A helical histidine stood out at the binding site of the target, a CN hydrolase domain-containing protein from Candidatus Marsarchaeota group 2, because both CDR1 and CDR3 of the starting nanobody converged on it.

Target sequence: MASIRGSMFRVAVTQMNAYSFDKHRNLRLVGRLLKASSKRSAQLVVFPELCVTGYSVLRDAVRVAESVPGPSTRFVSSLASELGLNVVIGMVEEYNGGVYDSAVLIDSSGDVTGFHST

Starting nanobody: EVQLVESGGGVVQPGGSLRLSCAASGSVGDIFIMAWYRQAPGKQRELVALISSAGSTDSADSVKGRFTISRVNAKDTVYLQMNSLRPEDTALYYCYMESVLGPDFFDYWGQGTLVTVSS

Predicted structure:
Amino acid sequence: MASIRGSMFRVAVTQMNAYSFDKHRNLRLVGRLLKASSKRSAQLVVFPELCVTGYSVLRDAVRVAESVPGPSTRFVSSLASELGLNVVIGMVEEYNGGVYDSAVLIDSSGDVTGFHST
Amino acid sequence: EVQLVESGGGVVQPGGSLRLSCAASGSVGDIFIMAWYRQAPGKQRELVALISSAGSTDSADSVKGRFTISRVNAKDTVYLQMNSLRPEDTALYYCYMESVLGPDFFDYWGQGTLVTVSS
């Protein structure tokens, strides 16, 4: 099977129903989806907005906000490195007293290499 | 087996102060959140205050301005400074932590420390 188009970059776009205020369940699901995507030879796995934290009202964001790097991105970074995957993950980020809806890019070496905050 | 150990509870007069401490007996991993809950007799357990891994804090309306949660970044230790104590603050106070260590996720609860505010 020739792969002249076979220099494909394989992307997995995940769907998940994030549990509001339950990072443990959300991160376990992220972990399972990363492993499944690796078995399907994905090179980039993209997760929905706020997949780590679920949707939240502003007053409850403190429960779920993290600095980057932080516990959630370190967990994902470890898996990304182990599995050789590039990952985009959505979360609530805290810095300088503010909270943000952030998309965080983690490369296949486990390094946070970019993010977009709103 | 990791356990959360609370200390600092006791009997105090109205208007007094107490400082609760909570420490883990071993490694809890990366902590998402540390919190204090309380349960008065005949009532449901309620959140008193929480502090995120980023250091952001929140507290119940009934204790705002009087109680301050804090943590020691180099240790898995959380504090609750309780000022201007009232009889209605009488309760068993529980420490709570959520964390991840390796592939495993943990919710830890302490056994509680009793705070009694009475004349």

All structures and outcomes here were computed rather than measured, so real binding may differ. Numbering is sequential along each chain, not by an antibody scheme, and every substitution was in the binder.

That histidine, H24, met binder residues F32, E98, S99, F105 and D107. Elsewhere, binder D30 formed a salt bridge with target R74, and CDR2 lay against target V62, R63, E66, P71 and E94. Each step modified the reference, meaning the best design so far.

## Step 1: S99R

With S99R, the binder's predicted hold on the target loosened sharply. S99 in CDR3 had made a backbone hydrogen bond to target H24, whereas the variant could not be placed reliably. Arginine may have been too bulky for so close an approach. The reference stayed.

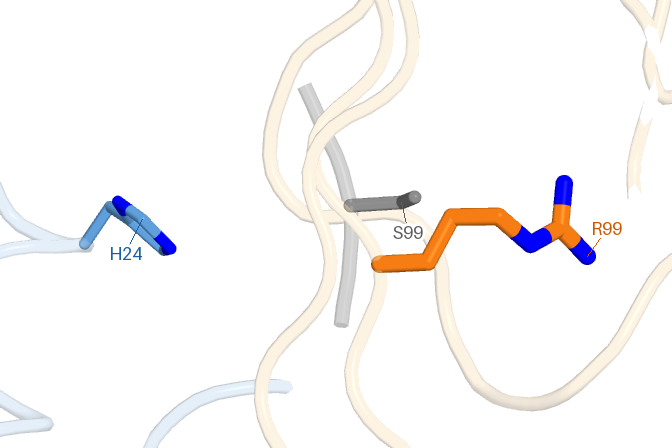
S99R beside target H24, with the old side chain gray, the new one orange and the target blue. The close-ups each come from a single predicted structure, whose polar contacts are dashed; only those that persist from model to model count as bonds in the text.

## Step 2: G102S

After G102S, the binder showed a predicted gain in affinity over the reference. This CDR3 position only grazed target F75 before and after, so the contacts did not explain the gain. Serine is less flexible than glycine and may have steadied the loop. G102S was carried forward.

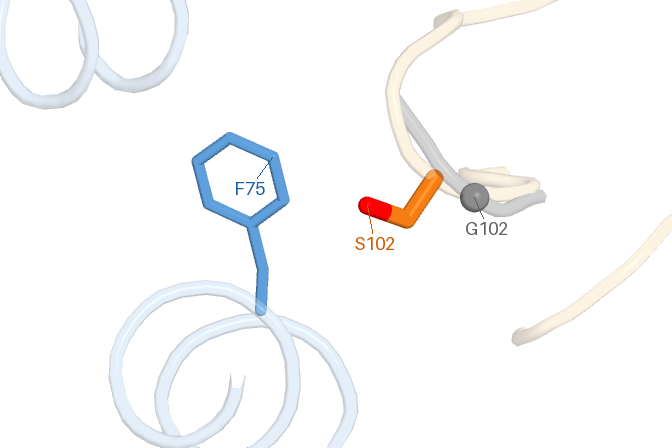
G102S near target F75.

## Step 3: D107Y

The D107Y variant was expected to bind about as well as the reference. Tyrosine preserved the hydrogen bond from CDR3 to target H24 and added packing against it. Apparently the negative charge was dispensable and the extra contact brought no net benefit. D107 was retained.

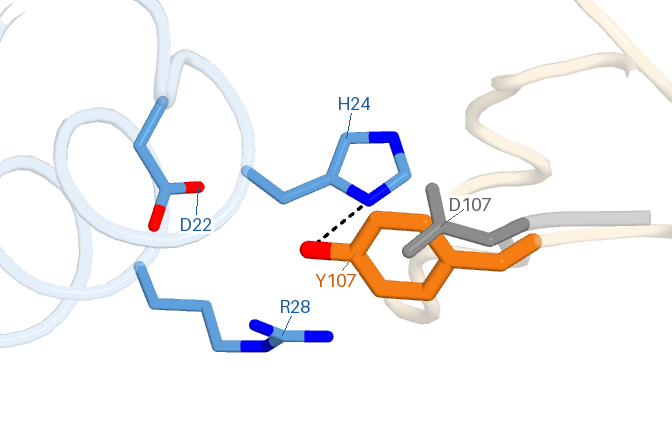
D107Y with target D22, H24 and R28.

## Step 4: L50I+V100L

L50I+V100L was predicted to be highly unfavorable for binding. L50 in CDR2 had rested against target R63, and V100 in CDR3 against target F75. Both substitutions preserved hydrophobicity, yet no dependable complex emerged. Altered branching or added length might have spoiled the fit, and the pair was dropped.

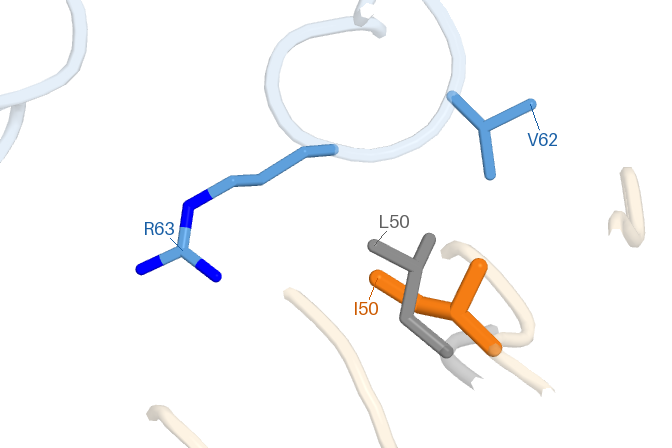
L50I beside target V62 and R63.

## Step 5: F32W+F105M

The F32W+F105M variant lost much of its computed affinity and was discarded. In the reference, F32 in CDR1 nestled among target K23, H24, L27, E66, P71 and S72, while F105 in CDR3 covered target H24, L27, R28 and F75. The variant's placement was uncertain. Tryptophan may have crowded the first site, or methionine may have poorly replaced a flat ring in the second.

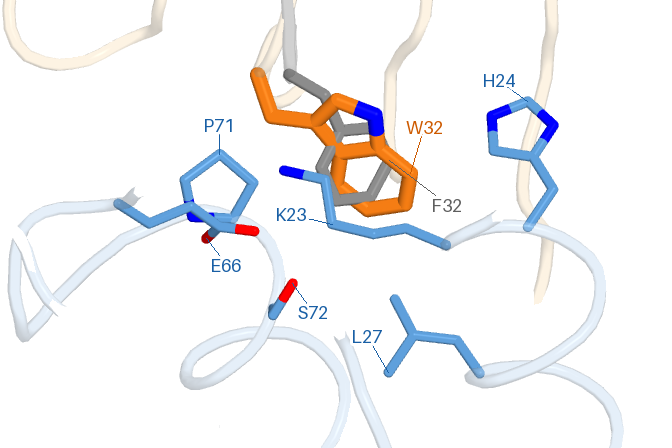
F32W among target K23, H24, L27, E66, P71 and S72.

## Step 6: I31V+F32R

With I31V+F32R, the modelled hold became far weaker, and the reference stood. In CDR1, I31 had only brushed target P71, while F32 was extensively packed. Putting a flexible, charged chain in place of that ring seemed the likelier cause, although it was not tested alone and the new contacts were unresolved.

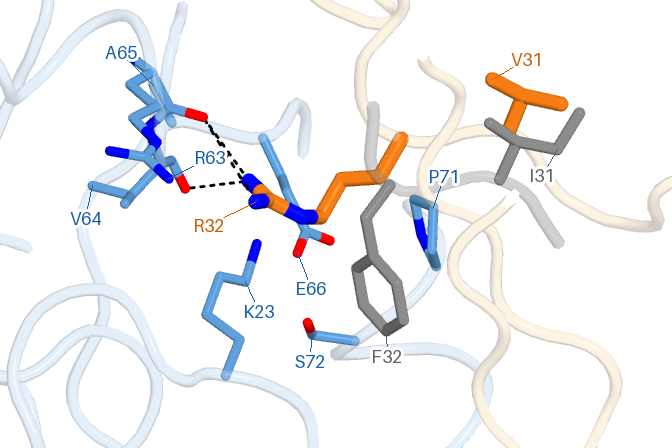
I31V+F32R with target K23, R63, E66, P71 and S72.

## Step 7: F32Y+S56E

After F32Y+S56E, the binder showed a large predicted loss in affinity, and neither substitution was kept. No clear binding mode remained. Tyrosine added only a hydroxyl, but burying one without a partner is costly. Alternatively, glutamate in CDR2 may have suited the hydrophobic target V62 less well than S56 had.

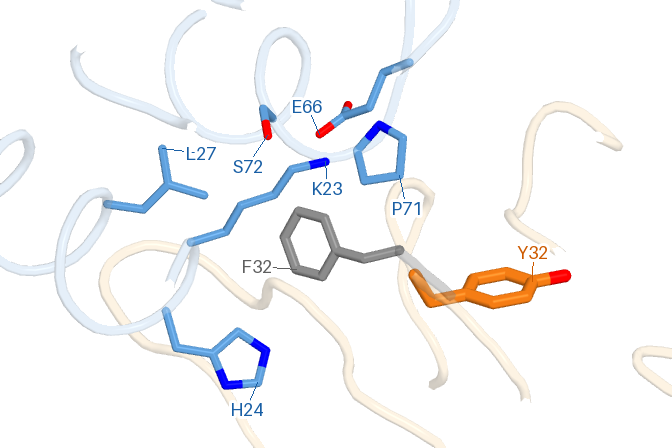
F32Y overlaid on the reference pose, among target K23, H24, L27, E66, P71 and S72.

## Step 8: I33Y+V100F

The I33Y+V100F variant was expected to bind far less avidly than the reference and was set aside. I33 in CDR1 had touched target R63, and V100 target F75. Aromatic rings can stack with both arginine and phenylalanine, but no credible arrangement appeared, perhaps because one or both rings lacked room.

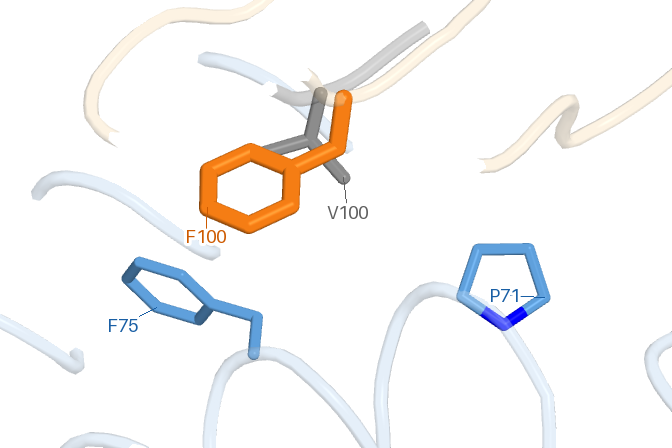
V100F near target P71 and F75.

## Step 9: I33D+S99L

I33D+S99L was computed to be strongly unfavorable for binding and was not adopted. Aspartate could in principle have paired with target R63, where I33 had packed, but the complex was too uncertain to show this. Leucine, like arginine earlier, may have disturbed the backbone bond from position 99 to target H24.

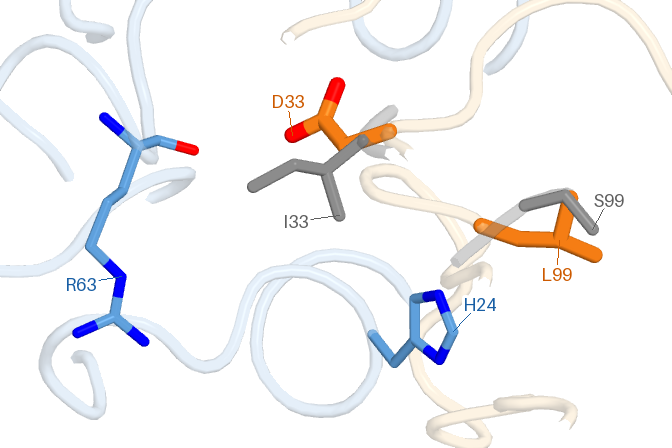
I33D+S99L overlaid on the reference pose, with target H24 and R63.

## Step 10: S53G+F106D

The S53G+F106D variant was predicted to lose a great deal of affinity, so the reference remained. S53 in CDR2 had leaned on target P71, while F106 in CDR3 had scarcely reached target H24. New contacts could not be assigned. Glycine may have removed useful packing, or F106 may have been supporting its own loop.

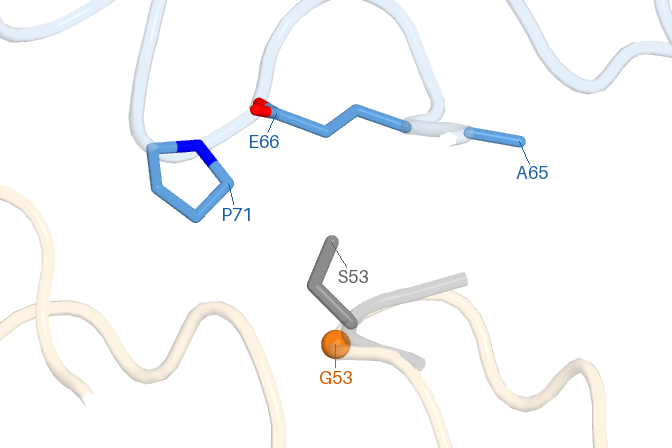
S53G overlaid on the reference pose, near target A65, E66 and P71.

## Step 11: D30V+F32S

With D30V+F32S, the predicted hold slackened greatly, and the pair was rejected. Valine could not reproduce the salt bridge from D30 in CDR1 to target R74, and serine was much smaller than the F32 ring. Either loss could have left the binder without a well-defined position.

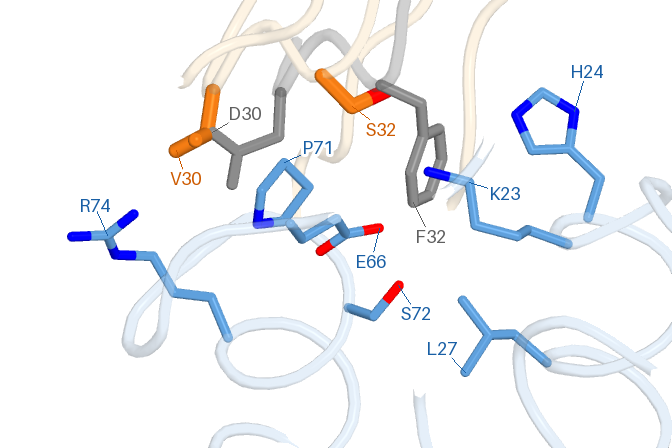
D30V+F32S with target K23, H24, L27, P71 and R74.

## Step 12: S99I

After S99I, computed affinity fell far below that of the reference, and serine stayed. The backbone bond to target H24 gave way to an uncertain interface. Charged and hydrophobic replacements had now each fared poorly alone, suggesting that serine's small size or its hydroxyl mattered.

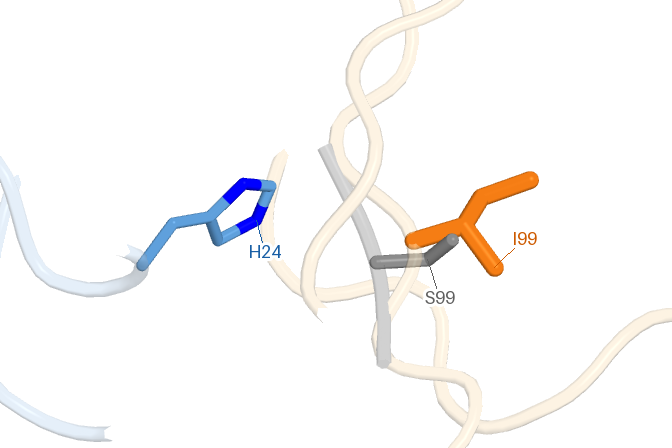
S99I overlaid on the reference pose, beside target H24.

## Step 13: I33S+S56G

The I33S+S56G variant was expected to bind more avidly than the reference, and it became the new one. I33 had packed against target R63, whereas S33 made no consistent target contact. G56 merely skimmed target V62, where S56 had packed, and F32 lost its contact with target E66.

However, D58 in CDR2 now lay against target R63, forming a salt bridge. Smaller side chains may have let the surfaces settle differently, though neither substitution could be credited alone.

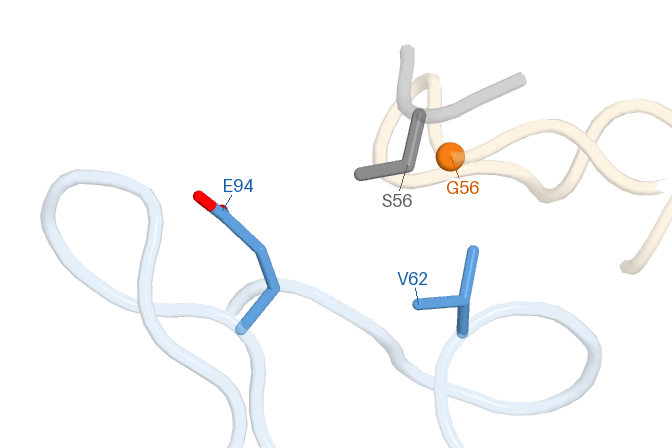
S56G near target V62 and E94.

## Step 14: D30L+V100Y

D30L+V100Y was predicted to be very unfavorable for binding and was dropped. D30 had packed against target P71 and paired with R74, while V100 by now only brushed target P71 and F75. The variant gave no trustworthy complex. The lost charge or tyrosine's bulk could have been responsible.

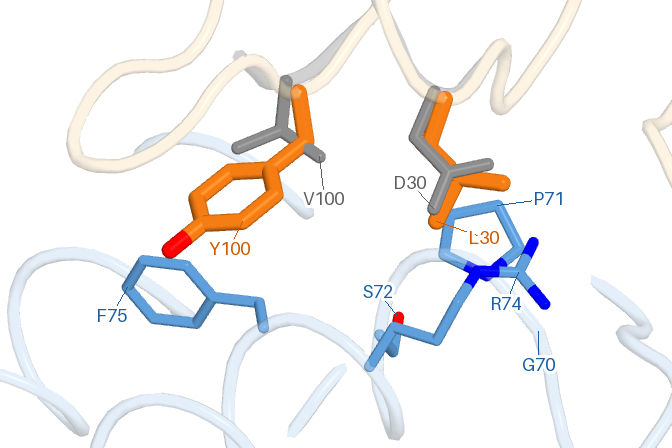
D30L+V100Y overlaid on the reference pose, with target P71, R74 and F75.

## Step 15: D58Y

The D58Y variant roughly kept the predicted affinity of the reference. Tyrosine still packed against target R63, giving up the salt bridge but also removing a negative charge close to target D60. These effects may have cancelled, and D58 was retained.

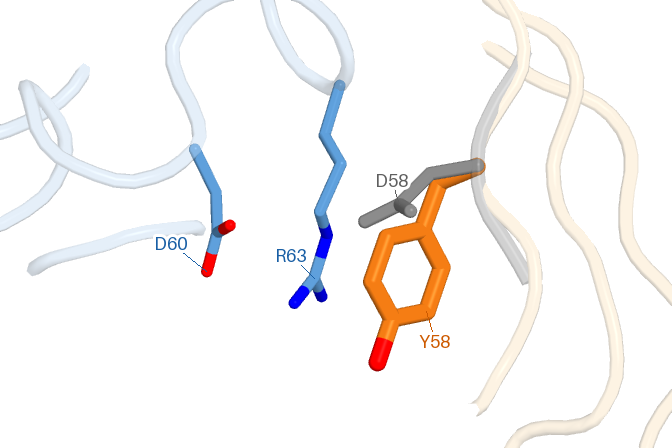
D58Y beside target D60 and R63.

## Step 16: D30Y+V100I

With D30Y+V100I, the modelled hold loosened severely, leaving the reference unchanged. No reliable contacts replaced those of D30 with target P71 and R74, or the light touch of V100 on target P71 and F75. The missing salt bridge was again a plausible cause, but even isoleucine's modest extra bulk could not be excluded.

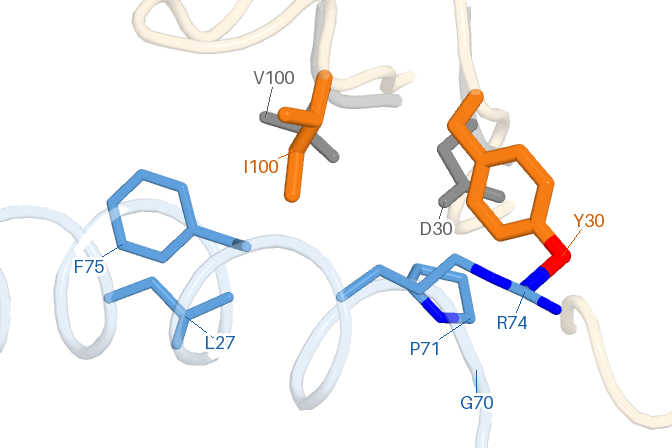
D30Y+V100I with target L27, G70, P71, R74 and F75.

## What the target favored

The best design carried I33S+S56G+G102S. It was predicted to bind far better than the starting nanobody, with moderate confidence in the modelled interface.

Final nanobody: EVQLVESGGGVVQPGGSLRLSCAASGSVGDIFSMAWYRQAPGKQRELVALISSAGGTDSADSVKGRFTISRVNAKDTVYLQMNSLRPEDTALYYCYMESVLSPDFFDYWGQGTLVTVSS

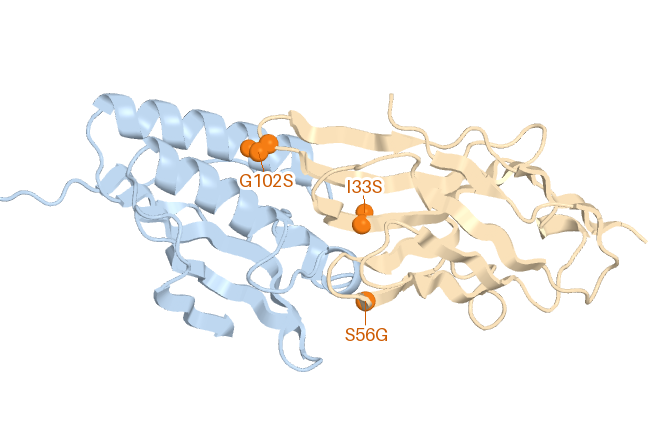
The final complex, with the target pale blue, the binder pale orange and the side chains that differ from the start as orange spheres.

The predictions favored phenylalanines at binder positions 32 and 105 against the target surface around H24 and L27, and serine at 99, whose backbone bonded to that histidine. They also favored aspartate at 30 opposite target R74. In CDR2, L50 and D58 met target R63, S53 met target P71, and A54 met target E66 and E94. Among these preferences, only S99 was supported by single substitutions; the others rested on paired changes or contacts alone.

Predicted gains came from small residues: serine at binder position 102, and serine at 33 together with glycine at 56. Positions 58 and 107 accepted either aspartate or tyrosine. The predictions argued against enlarging S99 and, less certainly, against enlarging V100, replacing F32 or removing the charge of D30.